# Shaping a minibinder against the terminase small subunit

The target is the terminase small subunit: MAAKSKRKRRPAIHVEAPTDEQLGRSEFRRANHGHYRKIPVIDTMLARDQITPQEHALLGYYRDMASLADKSPLKSCIDFSVKGGDIGPSAAITSAILETARIERDLGSLRELARAVAVDDKSIDEWCIAKYGGRERYNGRGEFIAIVPNNEDHVTSMALMEIKMAARRIVR

The starting minibinder is: SRERIRRFLREVEETARSNGSDSYETAQAMFRYARALAFSGDPRAVPAYREAARILRRVEESQ

Here is the predicted structure of the unmutated complex.
């Protein structure tokens, strides 16, 4: 037994990629900024050697810019009708809005994928299931393993290559 | 928060001295510095992120 017979250790629901339900706050530890964020998908991808440290840094840059832009006082649910605080966004938030717009323009057709994965923390599998549909997968004993994308190997490999291409477009 | 930003800037300077200004270590320190600037609302954040990305590109091209 050269490798552990642990392939069935990865039920799709609970082990491999976080689902939104399984990544409820009980599983998170406090991240630096993100008391309310699950573990970033791109961090998981780096840990699995799916992306390089450079690609991870570039995707993280986009995530940080987009996240700061999305928390702009102009878009915040904190309700700028209260008007008690600063009315306009700070210079850093304004720069993040402009940089996010520039990055998304350069991403072009890869924008939706890059935002889903880097900003919205959707795994490659979740993205592919949403885009191409999914199916149940069972092991040789008939035990349920996972919901996987249709045409799984092809579409997940393609999405991974597209994320790596997106990382290169972030800097130009 | 200002003290934190200064510490990250010193780390950039130290990694550049120890590992070279065009190194993965310096670029990573620059990303951390840029992230601290962004969370502090400092407009230097975007230029710092772009510089970190340029460092990574130069390092990758030299290999």
């Amino acid at each position: 037994m050269a490798a552990k017979s642990k392939r069935k250790r990865r039920p799709a629901i609970h082990v491999e990629a976080p689902t939104d339900e399984q990544l409820g706050r009980s599983e998170f530890r406090r991240a630096n900024h993100g008391h309310y964020r699950k573990i970033p998908v791109i961090d998981t991808m780096l840990a699995r050697d799916q992306i390089t440290p450079q690609e991870h840094a570039l995707l993280g840059y986009y995530r940080d810019m987009a996240s700061l832009a999305d928390k702009s006082p102009l878009k915040s649910c904190i309700d700028f009708s209260v008007k008690g605080g600063d009315i306009g966004p700070s210079a850093a938030i304004t720069s993040a809005i402009l940089e996010t717009a520039r990055i998304e323009r350069d991403l072009g057709s890869l924008r939706e994928l890059a935002r889903a994965v880097a900003v919205d923390d959707k795994s490659i599998d979740e993205w592919c299931i949403a885009k191409y549909g999914g199916r149940e997968r069972y092991n040789g004993r008939g035990e349920f393993i996972a919901i996987v994308p249709n045409n799984e190997d092809h579409v997940t490999s393609m999405a991974l290559m597209e994320i790596k291409m997106a990382a290169r477009r972030i800097v130009r | 928060s200002r003290e934190r930003i200064r510490r990250f800037l010193r780390e950039v300077e130290e990694t550049a001295r120890s590992n070279g200004s065009d190194s993965y270590e310096t670029a990573q320190a620059m990303f951390r510095y840029a992230r601290a600037l962004a969370f502090s609302g400092d407009p230097r954040a975007v230029p710092a992120y772009r510089e970190a990305a340029r460092i990574l590109r130069r390092v990758e091209e030299s290999q």

All structures and binding outcomes described here are computed predictions, and none has been measured.

## The far end of helix 3 and other interface edges

What does Arg57Trp do, near the end of the binder's third helix? The mutant is about level with the starting design by the score. Arginine rests against target Val171 and hydrogen bonds to the backbone of Arg172. Tryptophan lies against target Val171 and Arg168, and its hydrogen bond goes to the Val171 backbone. The large ring seems to offer an even trade, and the starting design remains the parent sequence.

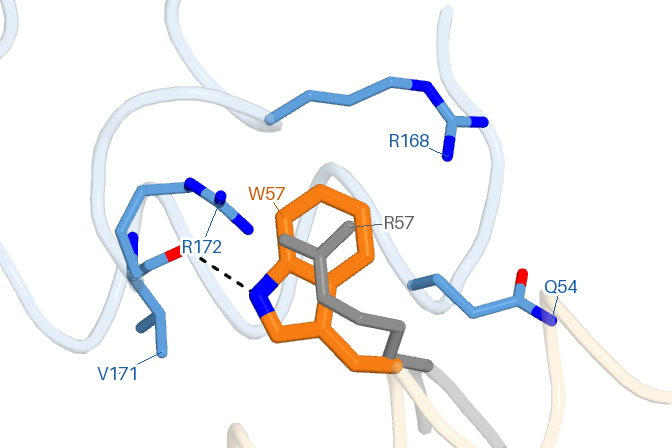
Arg57Trp beside target Gln54, Arg168, Val171 and Arg172, with the old side chain in gray, the new one in orange and target residues in blue. Only one of the repeated predictions is pictured each time, with dashes for its possible hydrogen bonds; the description keeps to bonds found in a majority of the models.

How does Leu56Ile fare, one position earlier? It is far superior by the score. Leucine touches target Gln54, while isoleucine also reaches Leu58. Elsewhere, binder Gln28 gains a hydrogen bond to the backbone of target Pro53, and binder Phe31 meets target Tyr61. Isoleucine is the same size as leucine but branches closer to the backbone, so a better match of shape probably helps the binder settle. This mutant becomes the parent sequence.

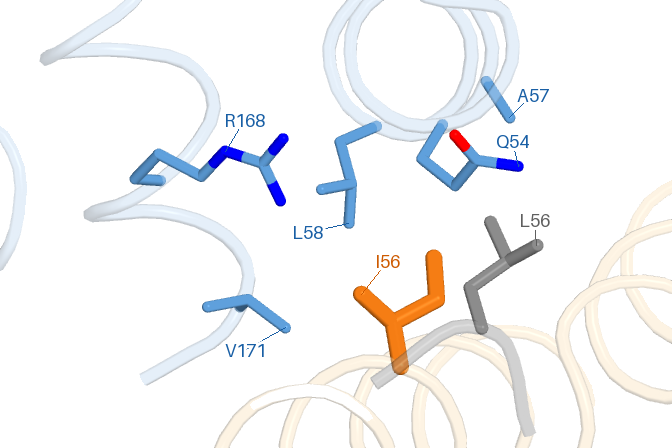
Leu56Ile with target Gln54, Ala57, Leu58, Arg168 and Val171.

What about Tyr24Phe + Asp42Glu + Val46Leu, in helix 2, the following loop and helix 3? By the score, the combination is far inferior. Binder Phe24 adds target Pro53 and Ala57 to tyrosine's contact with Gln54, and either acid at position 42 only grazes target Ala92. Binder Leu46 keeps valine's contacts with target Ser95 and Glu99 but loses Met65. Binder Ala53 gains target Tyr61, while binder Gln28 loses its hydrogen bond and Arg35 stops resting against target Asp64. No single mutation can be blamed, and none is kept.

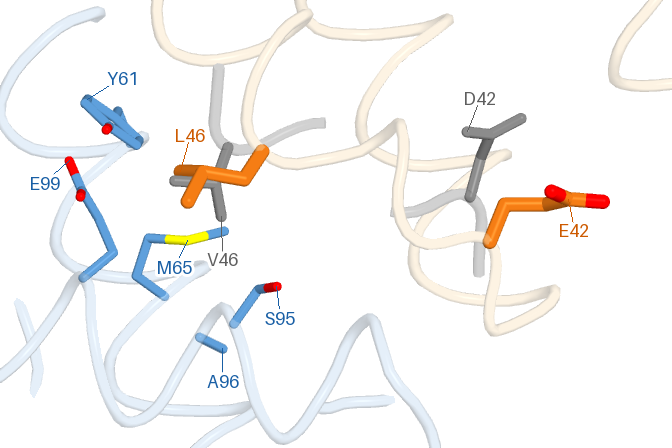
Asp42Glu + Val46Leu with target Tyr61, Met65, Ser95, Ala96 and Glu99.

What happens when Arg57Leu removes a charge from helix 3? The result is far inferior to the parent sequence by the score. Here arginine only brushes target Val171 and Arg172, whereas leucine sits against Val171. Binder Tyr24, Val46 and Ala53 gain contacts with target Pro53, Ala96 and Tyr61, respectively, but the binder again loses the Gln28 hydrogen bond and Arg35 packing. These mixed changes do not readily explain so large a drop.

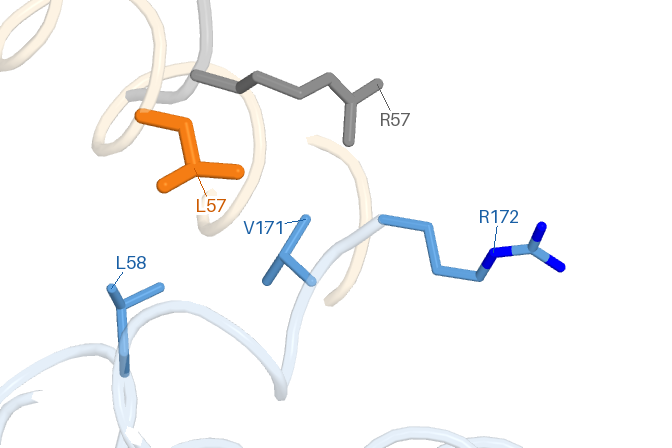
Arg57Leu near target Leu58, Val171 and Arg172.

And a charge reversal near the binder's tip, Glu60Lys? This too is far inferior by the score. Glutamate forms a salt bridge with target Arg168, and lysine puts a positive charge beside that arginine, probably turning attraction into repulsion. Contacts elsewhere shift just as in the previous mutant. The parent sequence keeps Glu60.

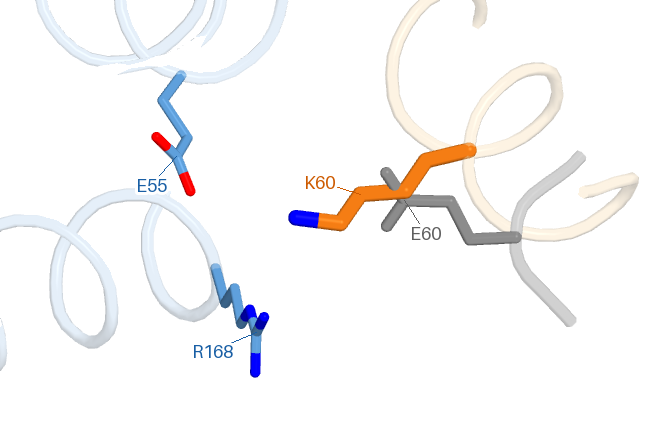
Glu60Lys alongside target Glu55 and Arg168.

## Helix 2 and the adjoining face of helix 3

How does Ala38Phe play out, late in helix 2? The mutant is superior by the score. Alanine scarcely reaches target Leu68, but phenylalanine lies across Asp64, Met65 and Leu68, plausibly covering nonpolar surface that a methyl group leaves open. Binder Gln28 trades its hydrogen bond for a simple contact with target Pro53, and binder Arg35 loses its packing against target Asp64, so those two losses need not sink a design. Phe38 joins Ile56 in the parent sequence.

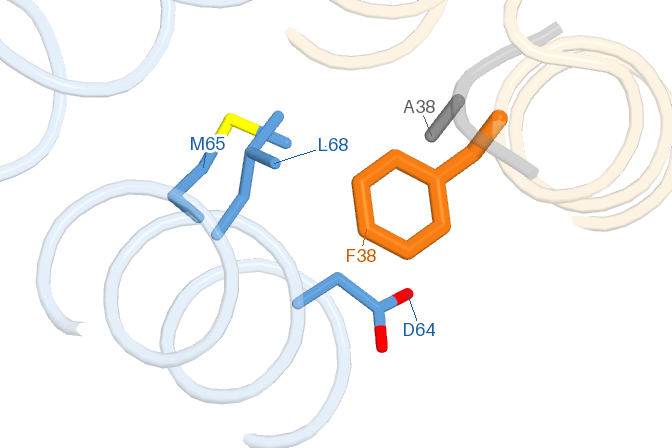
Ala38Phe with target Asp64, Met65 and Leu68.

Does Arg57Leu behave differently in this new background? It is again inferior by the score, though by less. This time arginine rests against target Val171 and leucine only skims it. The looser contact may account for the decline, even though binder Gln28 regains its hydrogen bond. The binder keeps Arg57.

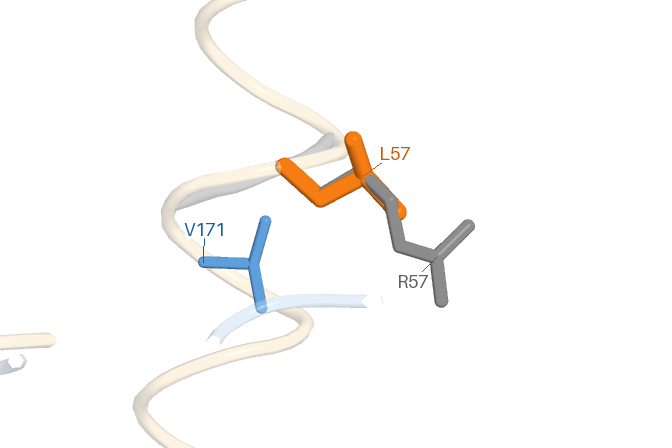
Arg57Leu near target Val171, with the old binder superimposed on the new pose.

What comes of Arg35Asp + Tyr49Arg + Ala53Val, which spans helices 2 and 3? It proves far inferior by the score, and the binder cannot be placed reliably. In the parent sequence, Arg35 forms a salt bridge with target Asp64, and Ala53 touches target Val171. Binder Tyr49 lies against target Tyr61, Asp64 and Met65 and hydrogen bonds to Asp64. An acid facing that aspartate, the loss of the ring or crowding at position 53 could each hurt, but their effects cannot be separated.

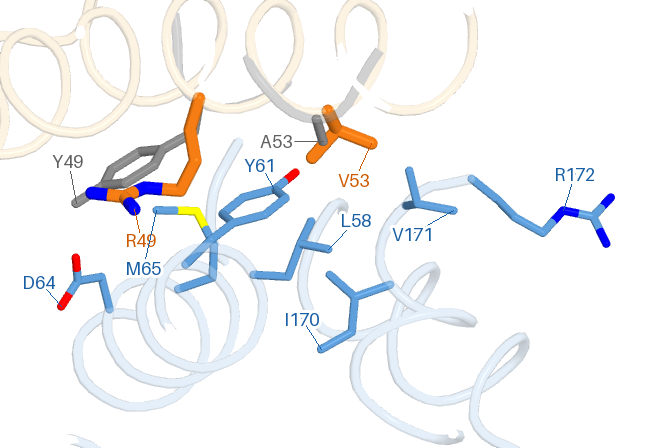
Tyr49Arg + Ala53Val overlaid on the earlier design's pose, with target Leu58, Tyr61, Asp64, Met65 and Val171.

What if Phe38Asp puts a short acid on helix 2? By the score this mutant is far inferior, and its position on the target is uncertain. The ring that covered target Asp64, Met65 and Leu68 is gone. Aspartate would cover little of the two nonpolar residues and would probably be repelled by Asp64, so the binder retains Phe38.

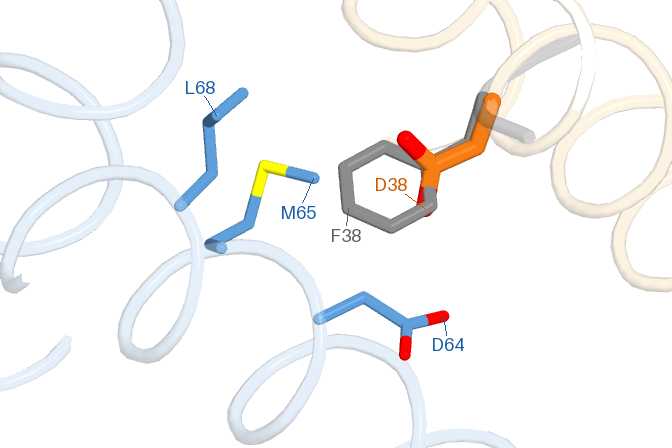
Phe38Asp placed in the earlier design's pose, beside target Asp64, Met65 and Leu68.

Back at the tip of helix 3, how does Glu60Arg compare? It is inferior to the parent sequence by the score. The new arginine lies against target Arg168, but like charges now meet where there was a salt bridge. Together with the lysine mutant, this suggests that a positive charge suits the position poorly.

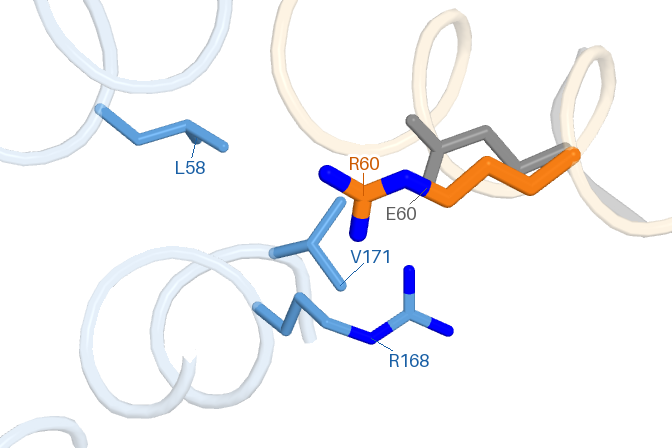
Glu60Arg with target Leu58, Arg168 and Val171.

## Around the phenylalanines of helix 2

What is the effect of Phe31Leu, in the middle of helix 2? The mutant comes out far inferior by the score, with no dependable binding geometry. In the parent sequence, Phe31 contacts target Ala57, Leu58 and Tyr61. Leucine is also hydrophobic, so the ring's greater reach or flat shape is likely what matters.

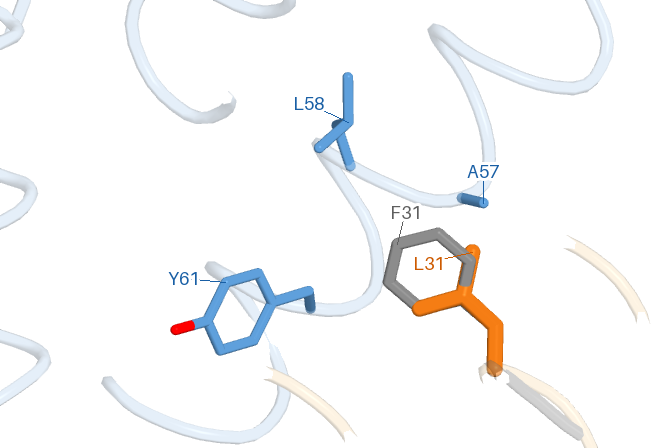
Phe31Leu overlaid on the earlier design's pose, with target Ala57, Leu58 and Tyr61.

How about three mutations along this helix, Gln28Phe + Arg35Asn + Phe38Leu? Together they are far inferior by the score, and the prediction settles on no trustworthy arrangement. They replace the glutamine touching target Pro53, remove the charge paired with target Asp64 and shrink the side chain over target Met65 and Leu68. Any of these could contribute, and none is carried forward.

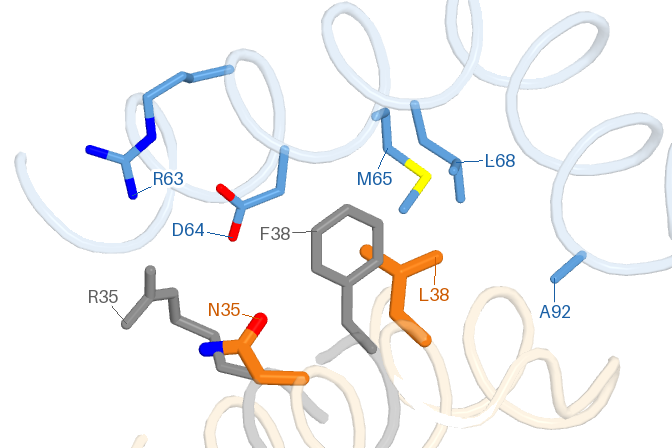
Arg35Asn + Phe38Leu with target Arg63, Asp64, Met65, Leu68 and Ala92.

Where does Phe31Val + Phe38Arg + Ala53Leu land? It is far inferior by the score, and its docking is unresolved. Both rings of helix 2 disappear, and a larger residue replaces the alanine beside target Val171. Binder Arg38 could in principle pair with target Asp64, but nothing shows that it does. Given the earlier leucine mutant, losing binder Phe31 might be enough to explain the result.

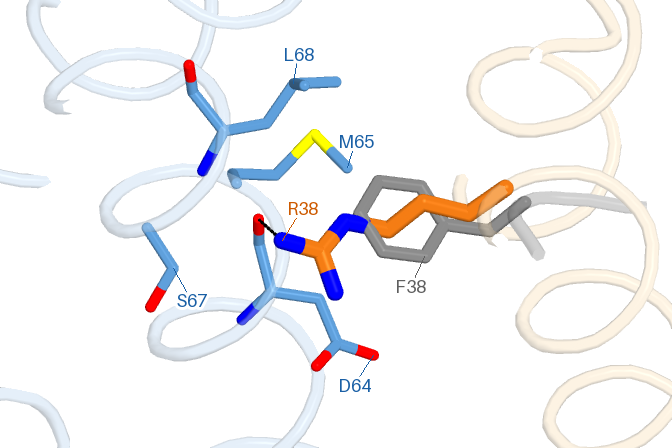
Phe38Arg near target Asp64, Met65, Ser67 and Leu68.

## Along helix 3

What does reversing a charge with Arg57Glu bring? The mutant is inferior by the score. Glutamate touches target Val171 as arginine does, and binder Gln28 gains its hydrogen bond to target Pro53, so the contacts leave the decline unexplained. The parent sequence is unchanged.

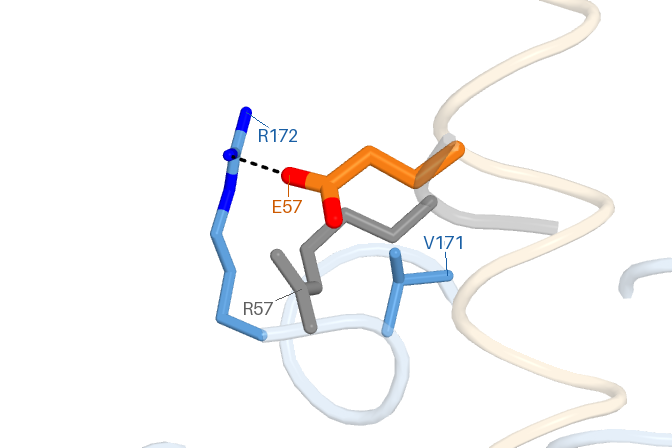
Arg57Glu beside target Val171 and Arg172.

How does the binder respond to Phe38Glu + Arg50Val + Arg57Val? By the score it is far inferior, and no reliable complex emerges. Valine cannot make the salt bridge from binder Arg50 to target Glu99, and at position 57 it has less reach toward target Val171. Binder Glu38 would bring an acid close to target Asp64, echoing the aspartate mutant, though its share of the loss is unknown. All three are dropped.

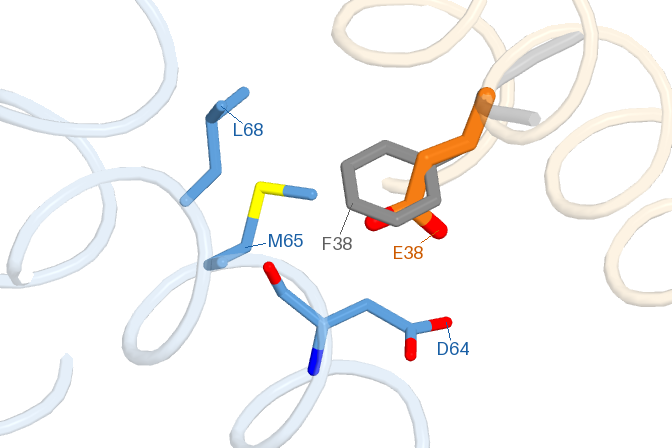
Phe38Glu set in the earlier design's pose, with target Asp64, Met65 and Leu68.

What follows from Ala45Val + Ala52Met + Glu60Asp, all on helix 3? This mutant is superior by the score and becomes the parent sequence. Neither alanine has a steady target contact, but binder Met52 reaches target Ala57, Leu58 and Tyr61, while binder Val45 lightly touches target Met65 and Leu68. The shorter Asp60 gives up the binder's salt bridge to target Arg168.

On helix 2, Gln28 recovers its hydrogen bond, Phe31 exchanges target Leu58 for His56, and Phe38 exchanges target Met65 for Ser67. A flexible methionine filling nonpolar space is an appealing explanation, but no mutant tests it alone.

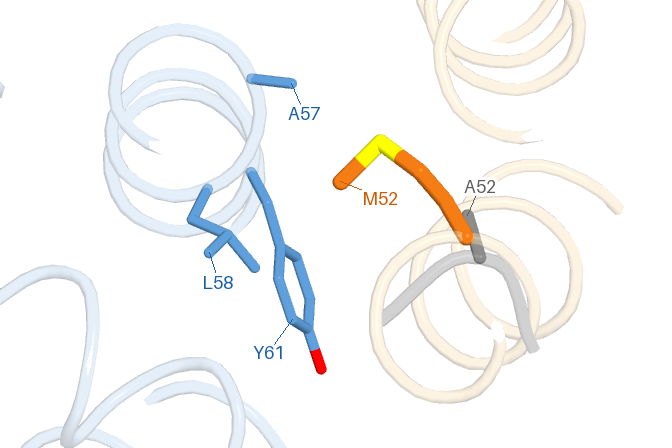
Ala52Met with target Ala57, Leu58 and Tyr61.

## The interface as a whole

The best design carries Ala38Phe + Ala45Val + Ala52Met + Leu56Ile + Glu60Asp. It is far superior to the start by the score, and its interface is predicted with confidence.

Its sequence is: SRERIRRFLREVEETARSNGSDSYETAQAMFRYARALFFSGDPRVVPAYREMARIIRRVDESQ

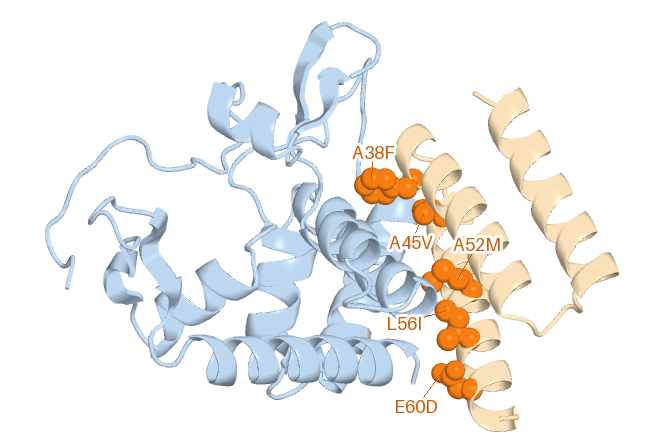
The final complex, with the target in pale blue, the binder in pale orange and side chains that differ from the start as orange spheres.

The predictions favor a binder that covers the target helix from Pro53 to Leu68 with well-fitted nonpolar side chains. Single mutations give the clearest support to phenylalanine at binder positions 31 and 38 and isoleucine at 56. The binder's Val46, Tyr49 and Met52 extend this surface, with a small Ala53 alongside, although these positions change only in combination with others.

Polar contacts border that core. Binder Arg35 and Tyr49 engage target Asp64, binder Arg50 pairs with target Glu99, and binder Gln28 hydrogen bonds to the backbone of target Pro53. At binder position 60 the predictions favor an acid over a positive charge, though the best design does without the salt bridge. They argue against shrinking Phe31, putting an acid at position 38, or replacing Arg57 with leucine or glutamate.